Designing a minibinder against receptor-type tyrosine-protein phosphatase beta

How can a small helical protein cover a surface that mixes greasy side chains with hydroxyl groups and charges of both signs? Burying nonpolar atoms is generally favorable, but each polar group taken out of water needs a new partner. That is the problem posed by our site on a fibronectin type-III domain of human receptor-type tyrosine-protein phosphatase beta. All structures and binding outcomes here are computed predictions, not measurements.

Target: EPERCNFTLAESKASSHSVSIQWRILGSPCNFSLIYSSDTLGAALCPTFRIDNTTYGCNLQDLQAGTIYNFRIISLDEERTVVLQTDPL

Starting design, 92 residues: NKAAKVFKKAFKMLKNESAQKVLEMVNKELPDEKSQKEFLKEGGKMLRKMKGKSKKQKRLAKRFEKLAKREGISPAENVARGLVLLQFFMQQ

Computed backbone of the complex, before any changes:
Amino acid sequence: EPERCNFTLAESKASSHSVSIQWRILGSPCNFSLIYSSDTLGAALCPTFRIDNTTYGCNLQDLQAGTIYNFRIISLDEERTVVLQTDPL
Amino acid sequence: NKAAKVFKKAFKMLKNESAQKVLEMVNKELPDEKSQKEFLKEGGKMLRKMKGKSKKQKRLAKRFEKLAKREGISPAENVARGLVLLQFFMQQ
């Protein structure tokens, strides 16, 4: 049977106003998207760029300092979440 | 009902627009949690009624129904998740 698409966090970095997050895609290739949210933002999509055949990243600017953001990578079959907090001012 | 109308518009827009632009429209039209939950509920109903009845369509409808009932995650976040899933379905 074909393996299901699966996600593993490869890297995450946060500053006061930015986040850089990278996901590794394991198993069969799949379509996916990155979503982020916070209590004040609601939700938005993170523009995704390809780093290599299995790794994709998202870089966000202009975020609120000291704020908790939920980052989700999602496909038809699978989902993973990472919680990051930007540095305080 | 308004949630059903907004879902139909979002579905049409995803054919030509980015998911982010569609999400912005949905957030403007349905700013409250009740209407956002209704969007997911009505979307699931519409997806179940669509002709074709593929395995992928059934999975999508099931995911929408789960999002409509999901506790502990904001309805606004679940709308974004639903739109992303809908976009994946349409790209196939």
């Amino acid at each position: 049977e074909p393996e299901r698409c699966n996600f593993t966090l490869a890297e995450s970095k946060a500053s006061s106003h930015s986040v850089s997050i990278q996901w590794r895609i394991l198993g069969s290739p799949c379509n996916f998207s990155l979503i982020y949210s916070s209590d004040t933002l609601g939700a938005a999509l993170c523009p995704t760029f390809r780093i290599d055949n299995t790794t994709y990243g998202c870089n966000l600017q202009d975020l609120q300092a000291g704020t908790i953001y939920n980052f989700r990578i999602i496909s038809l079959d699978e989902e993973r979440t990472v919680v990051l907090q930007t540095d305080p001012l | 009902n308004k949630a059903a109308k907004v879902f139909k518009k979002a579905f049409k827009m995803l054919k030509n627009e980015s998911a982010q632009k569609v999400l912005e429209m949905v957030n403007k039209e349905l700013p409250d949690e009740k209407s956002q939950k209704e969007f997911l509920k009505e979307g699931g109903k519409m997806l179940r009624k669509m002709k074709g009845k593929s395995k992928k369509q059934k999975r999508l409808a099931k995911r929408f129904e789960k999002l409509a009932k999901r506790e502990g995650i904001s309805p606004a976040e679940n709308v974004a998740r639903g739109l992303v899933l809908l976009q994946f379905f349409m790209q196939q």

The target's strands display Ile35, Leu45 and Ile74 among Ser33, Ser37 and Arg72, while a loop carries Leu76 and the acidic run Asp77, Glu78 and Glu79. The binder lays helix 5 on the strands and presents helix 4 to the loop. Each variant is made from the working design, meaning the best so far, which is replaced only when a variant improves on it.

1. R63V/V84E/L85R replaces an arginine paired with target Glu79 and two nonpolar residues resting on target Ile74. Carrying these mutations, the binder is predicted to be severely impaired relative to the working design. No reliable bound arrangement emerges. A likely cause is the cost of putting charges against a nonpolar patch.

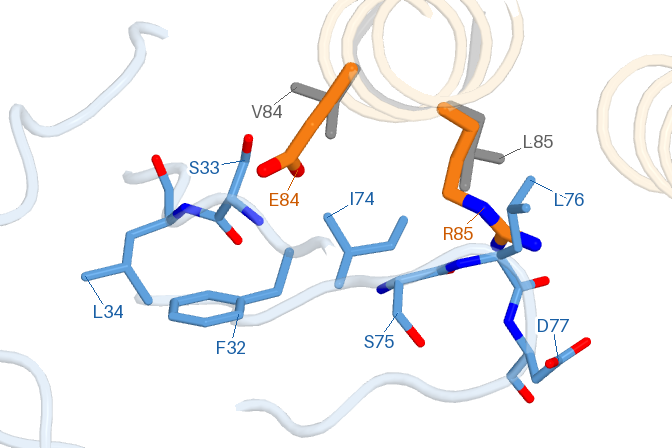
V84E/L85R laid onto the earlier pose near target Ser33, Ile74 and Leu76, with old side chains gray, new ones orange and target residues blue. Here and below, any dashes link polar atoms that lie close in one sampled model; the text goes by what most predictions agree on, which may be fewer bonds.

2. Q20L/R63G/I73Q/F88Q alters two residues that hydrogen-bond to the target backbone, an isoleucine against target Arg72, and a ring spanning target Asn31, Ser33 and Ile74. If these mutations are made, the binder is expected to bind worse. Its placement becomes uncertain, perhaps because it gives up hydrogen bonds and packing together.

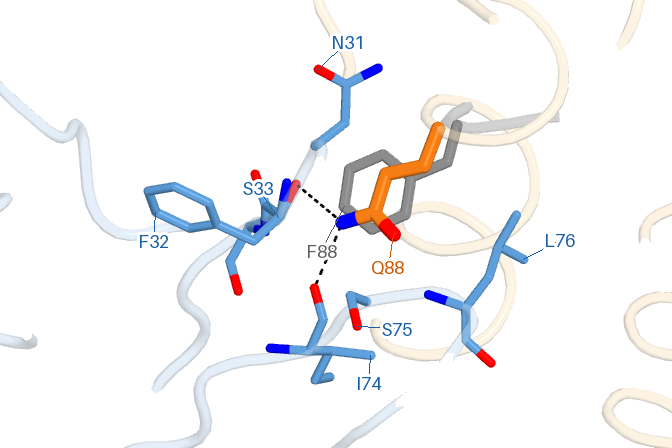
F88Q beside target Asn31, Phe32, Ser33 and Ile74.

3. V84E/L85K/F88I changes three residues that meet target Ile74, the valine also reaching target Ile35 and Leu45. In a word, the prediction is worse, and by a wide margin. The model finds no convincing complex. Suspicion falls on V84E, shared with variant 1, since it would bury a carboxylate among hydrocarbon side chains.

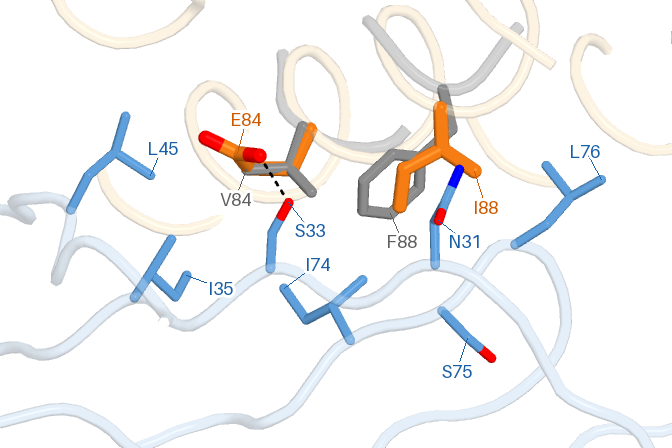
V84E/F88I with target Ser33, Ile35, Leu45 and Ile74.

4. R63I/R70H/R81D removes three arginines paired with target Glu79, the last of which also lies near the like charge of target Arg72. Against the working design, this is predicted to leave binding about the same, so the starting design stays. Binder Asp81 takes over from binder Glu77 as the partner of target Arg72 but sits near target Glu79, and the other new residues make no lasting contact. Gains and losses may cancel.

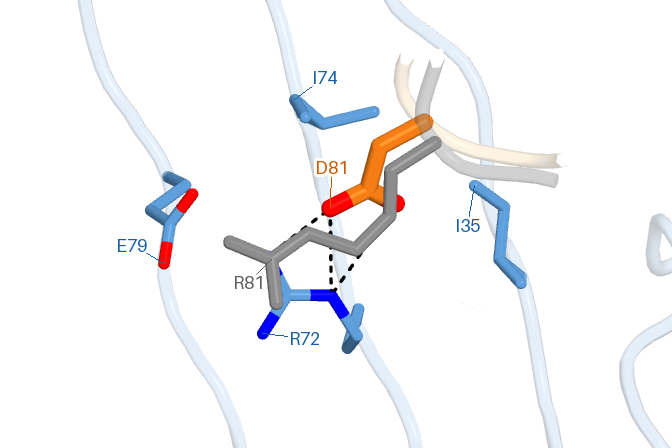
R81D with target Ile35, Arg72, Ile74 and Glu79.

5. R63L/E77K/L85F replaces a partner of target Glu79, a glutamate bonded to target Ser37 and Arg72, and a leucine on target Ile74 and Leu76. The model's verdict is greatly impaired binding. There is no dependable pose to inspect, but reversing the charge that faces target Arg72 plausibly turns attraction into repulsion.

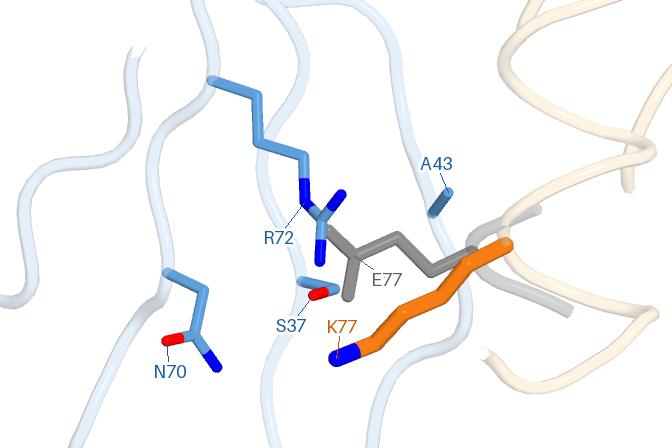
E77K near target Ser37, Ala43 and Arg72.

6. E33A/L85K/F88H changes a helix 3 glutamate with no stable contact, along with the leucine and phenylalanine that share target Ile74. Carrying these, the binder is probably stronger, by prediction, and it becomes the working design. Binder Lys85 still touches target Ile74 and adds hydrogen bonds to the backbone of target Ser75 and Leu76, while binder His88 bonds to target Ser33. Both seem to combine packing with polar bonding. L85K also appears in variant 3, which suggests that its companions cause the trouble there.

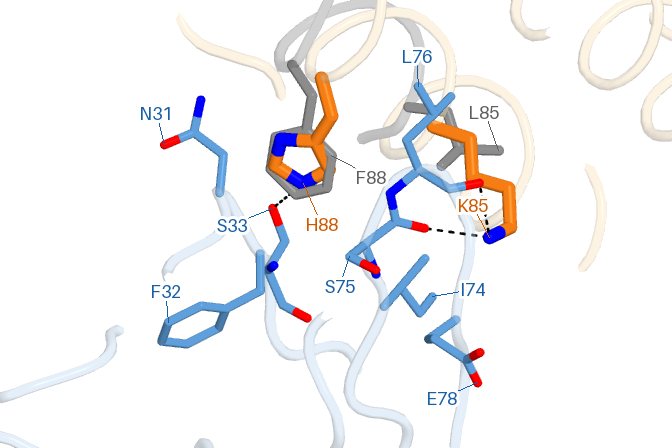
L85K/F88H with target Ser33, Ile74, Ser75 and Leu76.

7. F11M/A80L/R81M/V84A alters a noncontacting helix 1 residue, an alanine grazing target Ile35 and Ala43, the arginine near target Arg72 and Glu79, and a valine on target Ser33 and Ile74. If these mutations are made, the binder is expected to bind better, and all four are carried forward. Binder Leu80 covers target Ile35, Ala43 and Ala44, and binder Met81 lies across target Ile35, Arg72, Ile74 and Glu79. Added packing and relief of charge repulsion probably outweigh the contact lost by shrinking binder residue 84.

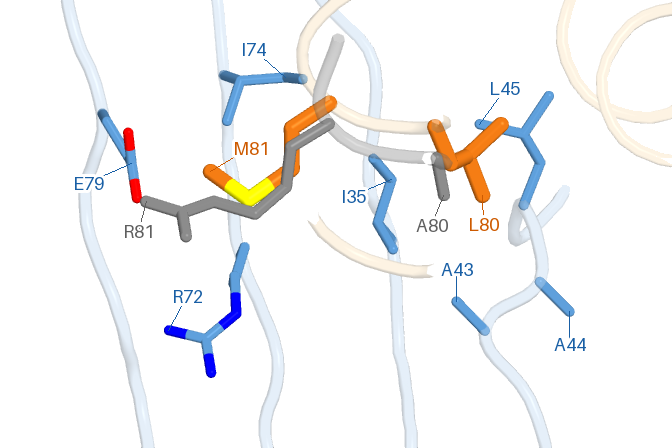
A80L/R81M with target Ile35, Ala43, Arg72 and Ile74.

8. K85F/F89M/Q92V replaces the lysine bonded to the target backbone, a ring on target Leu76, and a glutamine that brushes the same leucine. Against the working design, this is predicted to give a poorer binder. Binder Phe85 contacts target Ile74 through Leu76, while the other two new residues lose touch. A phenyl ring cannot supply the lysine's hydrogen bonds, which may explain part of the decline.

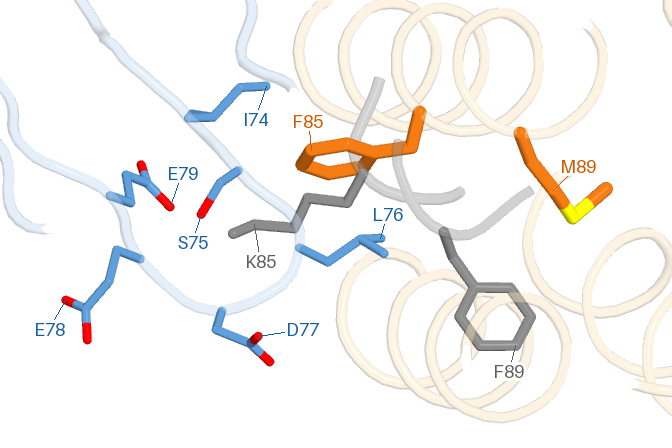
K85F/F89M beside target Ser75, Leu76 and Glu78.

9. K55H/E77Q/H88M/Q92Y changes a noncontacting lysine, the glutamate paired with target Arg72, the histidine bonded to target Ser33, and the glutamine near target Leu76. The model returns impaired binding. Binder Gln77 keeps the bond to target Ser37 but loses the salt bridge, and binder Met88 packs without hydrogen bonding. A new contact between binder His55 and target Glu1 apparently fails to compensate.

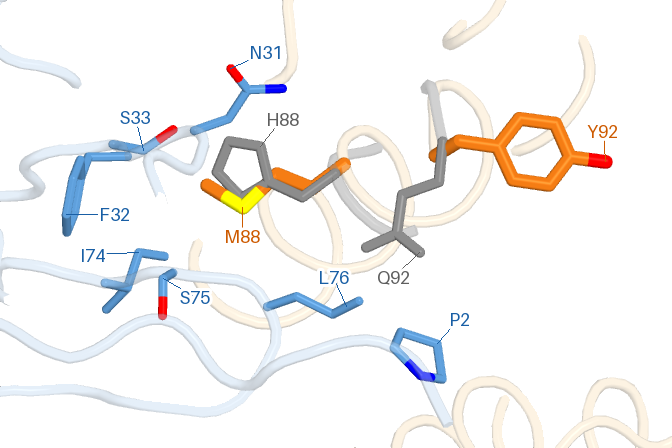
H88M/Q92Y with target Asn31, Ser33 and Leu76.

10. L23F/R63A/I73V replaces a helix 2 leucine skimming target Ala43, the helix 4 arginine paired with target Glu79, and a loop isoleucine on target Arg72. With these, the binder is probably stronger, according to the model, and becomes the working design. Binder Phe23, Ala63 and Val73 each rest on their predecessor's partner. The binder also shifts, bringing its Arg59 against target Glu78 and Glu79 and into a backbone hydrogen bond with target Asp77. The small alanine may let helix 4 settle closer to this loop.

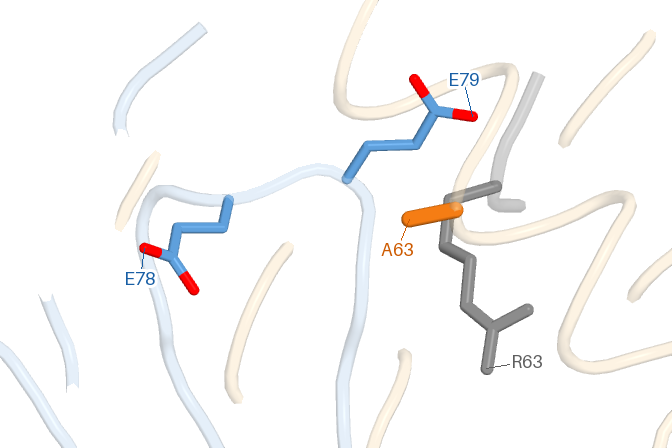
R63A beside target Glu78 and Glu79.

11. R59Y/K66H/V73R alters that same binder Arg59, a lysine paired with target Glu79, and the valine on target Arg72. Carrying these mutations, the binder is strongly impaired in predicted binding. Binder Tyr59 merely touches target Asp77, binder His66 disengages, and binder Arg73 approaches target Arg72. Positive charge seems to have moved from where it attracts to where it repels.

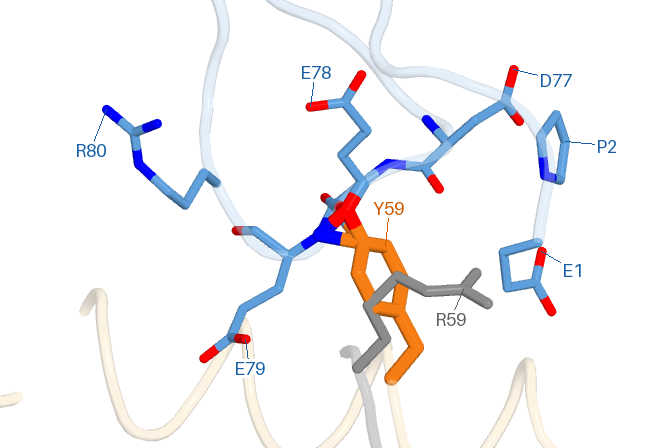
R59Y near target Asp77, Glu78 and Glu79.

12. R59V/K85L/H88T removes two side chains hydrogen-bonded to target Asp77, plus the lysine now bonded to the backbone of target Ser75, Glu78 and Arg80. If these changes are made, the binder is expected to bind far worse. It repositions, and the replacements offer only packing or glancing contact. The loss of hydrogen bonds along the target loop is the likely cost.

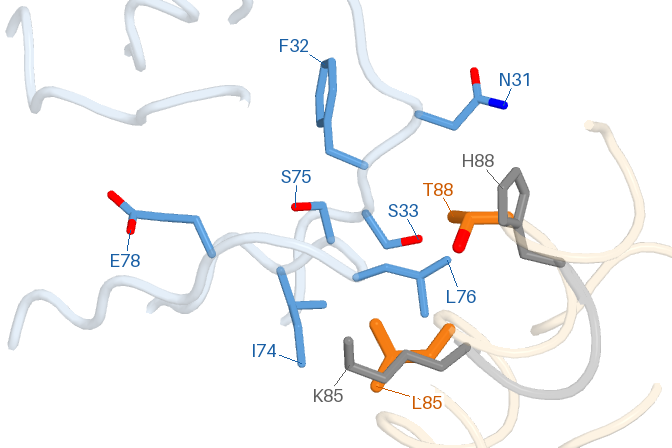
K85L/H88T with target Asn31, Ser75, Leu76 and Glu78.

13. R70W/M81F/H88L changes an arginine on target Val82, the methionine nestled among target Ile35, Arg72, Ile74, Thr81 and Val82, and the histidine bonded to target Asp77. Summed up briefly, the prediction is much worse. In a shifted pose, binder Trp70 finds no steady partner, binder Phe81 misses target Thr81 and Val82, and binder Leu88 makes no hydrogen bond. A rigid ring may fit poorly where methionine can bend.

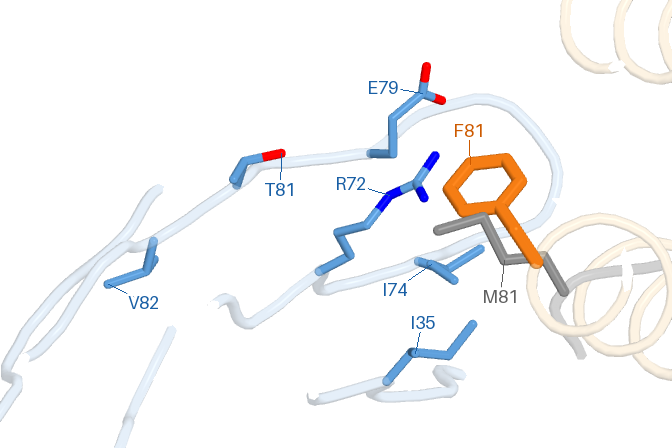
M81F among target Ile35, Arg72, Ile74, Thr81 and Val82.

14. M11F/L80A/M81R/K85L restores four starting residues, replacing a noncontacting methionine, two side chains on target Ile35, and the backbone-binding lysine. Against the working design, this is predicted to leave a far poorer binder. The pose moves, and binder Arg81 regains its salt bridge to target Glu79. That apparently cannot repay the reduced packing of binder Ala80 and the hydrogen bonds missing at binder Leu85.

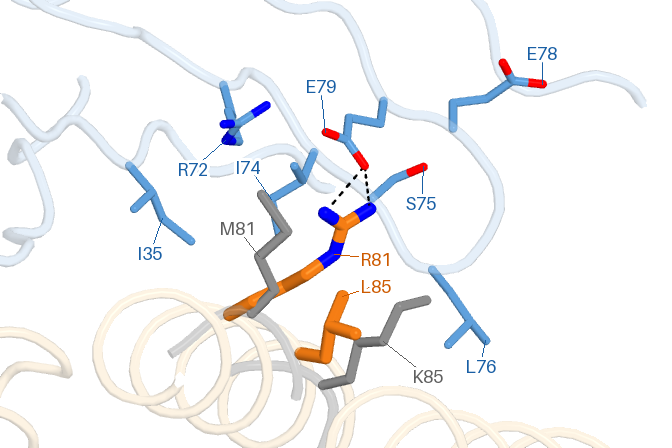
M81R/K85L with target Ile35, Ile74, Ser75 and Glu79.

15. F23M/R59K/A63T/M81R changes the ring on target Ala43, two residues against target Glu79, and the methionine on target Ile35 and Ile74. The model reports heavily impaired binding. It cannot place the binder with confidence, so contacts offer no explanation, although M81R is shared with the previous variant.

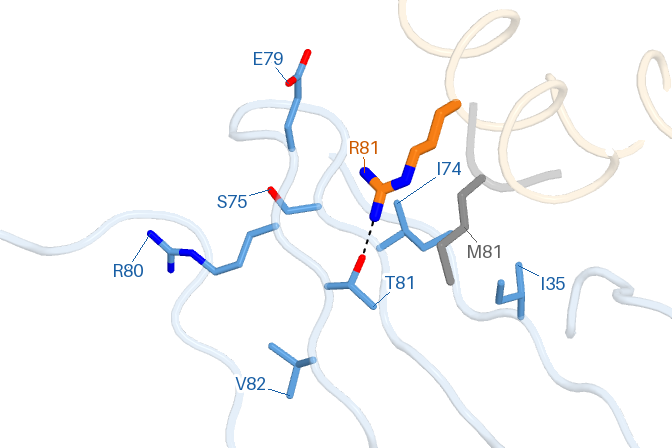
M81R near target Ile35, Ile74, Glu79 and Thr81.

16. M11L/G52K/A76E/M81E alters three residues without stable target contacts, together with the same central methionine. Carrying these, the binder is probably much weaker, on the model's estimate. The pose changes, binder Glu76 just grazes target Gly42 and Ala43, and binder Glu81 packs only against target Ile74 while nearing target Glu79. Lost packing and repulsion are plausible causes. The acid tolerated here in variant 4 replaces an arginine in a different setting, perhaps with less to lose.

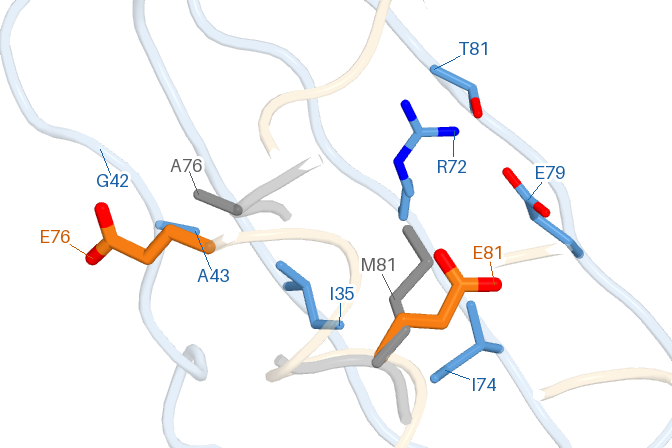
A76E/M81E with target Gly42, Ala43, Ile74 and Glu79.

17. A19F/A63K/V73D/H88R replaces alanines beside target Leu45 and Glu79, the valine on target Arg72, and the histidine at target Asn31 and Asp77. With these mutations, modelled binding is greatly impaired relative to the working design. Binder Lys63 and Arg88 form salt bridges to target Glu79 and Asp77, and binder Phe19 meets target Leu45, but the pose shifts and binder Asp73 loses contact. The contacts alone do not explain so large a drop.

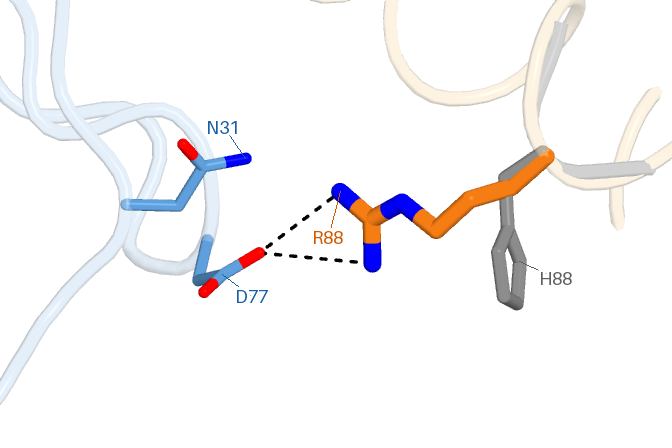
H88R near target Asn31 and Asp77, with the old binder laid onto the new pose.

18. A19G/M81L/Q92R changes the alanine brushing target Leu45, the methionine on target Ile35 and Ile74, and the terminal glutamine now bonded to target Asp77. If these mutations are made, the binder is expected to bind much worse. No trustworthy complex results. Branched leucine may not fit the methionine's space, though glycine could also loosen helix 2, and the glutamine's bond may matter too.

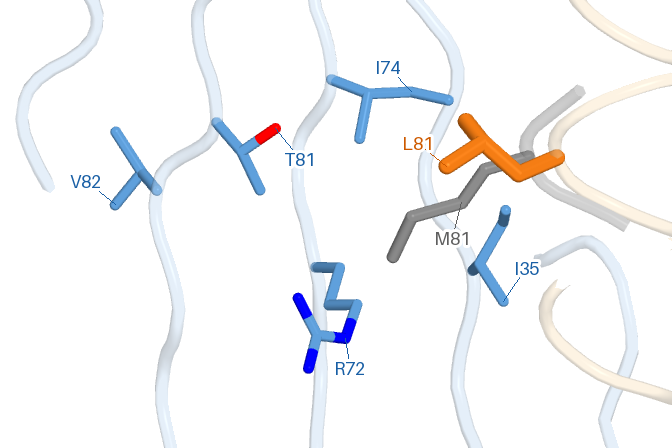
M81L among target Ile35, Arg72, Ile74, Thr81 and Val82.

The best design overall is variant 10, which also carries the mutations of variants 6 and 7. It is predicted to bind far better than the starting design, through a confidently modelled interface.

Final sequence: NKAAKVFKKAMKMLKNESAQKVFEMVNKELPDAKSQKEFLKEGGKMLRKMKGKSKKQKRLAKAFEKLAKREGVSPAENVLMGLAKLQHFMQQ

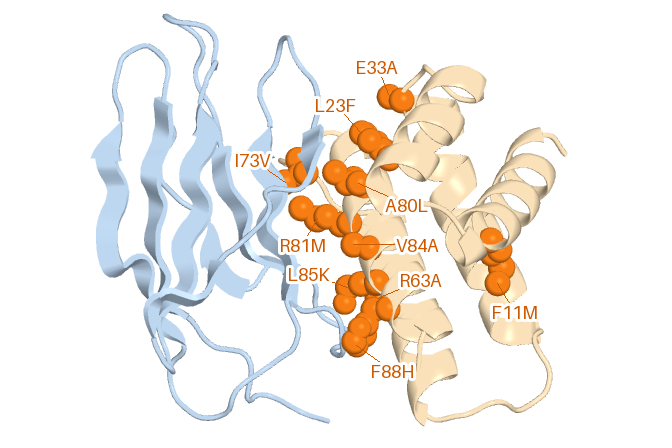
The whole final complex, with the target pale blue, the binder pale orange and side chains that differ from the start as orange spheres.

What does this target want? Because the mutations come in groups, each position's role remains an inference. On the strands, the predictions favor well-fitted nonpolar side chains: binder Leu80 over target Ile35 and Ala43 through Leu45, binder Phe23 on target Ala43, and flexible binder Met81 reaching from target Ile35 to Val82. Every variant that replaces this methionine fares far worse. Nearby, binder Glu77 supplies an acid for target Arg72 and Ser37, and binder Gln20 bonds to the backbone of target Leu45.

Along the acidic loop, the predictions favor hydrogen-bond donors. Binder Lys85 and Arg59 engage the target backbone, binder His88 and Gln92 bond to target Asp77, and binder Lys66 pairs with target Glu79. Small side chains suit binder positions 63 and 84.

The predictions argue against a charge at binder positions 73, 81 or 84, a positive residue at 77, and trading the donors at 59, 85 and 88 for nonpolar groups. Extra salt bridges do not by themselves improve modelled binding. The favored binder packs closely over the strands while giving the loop's backbone the polar partners it needs.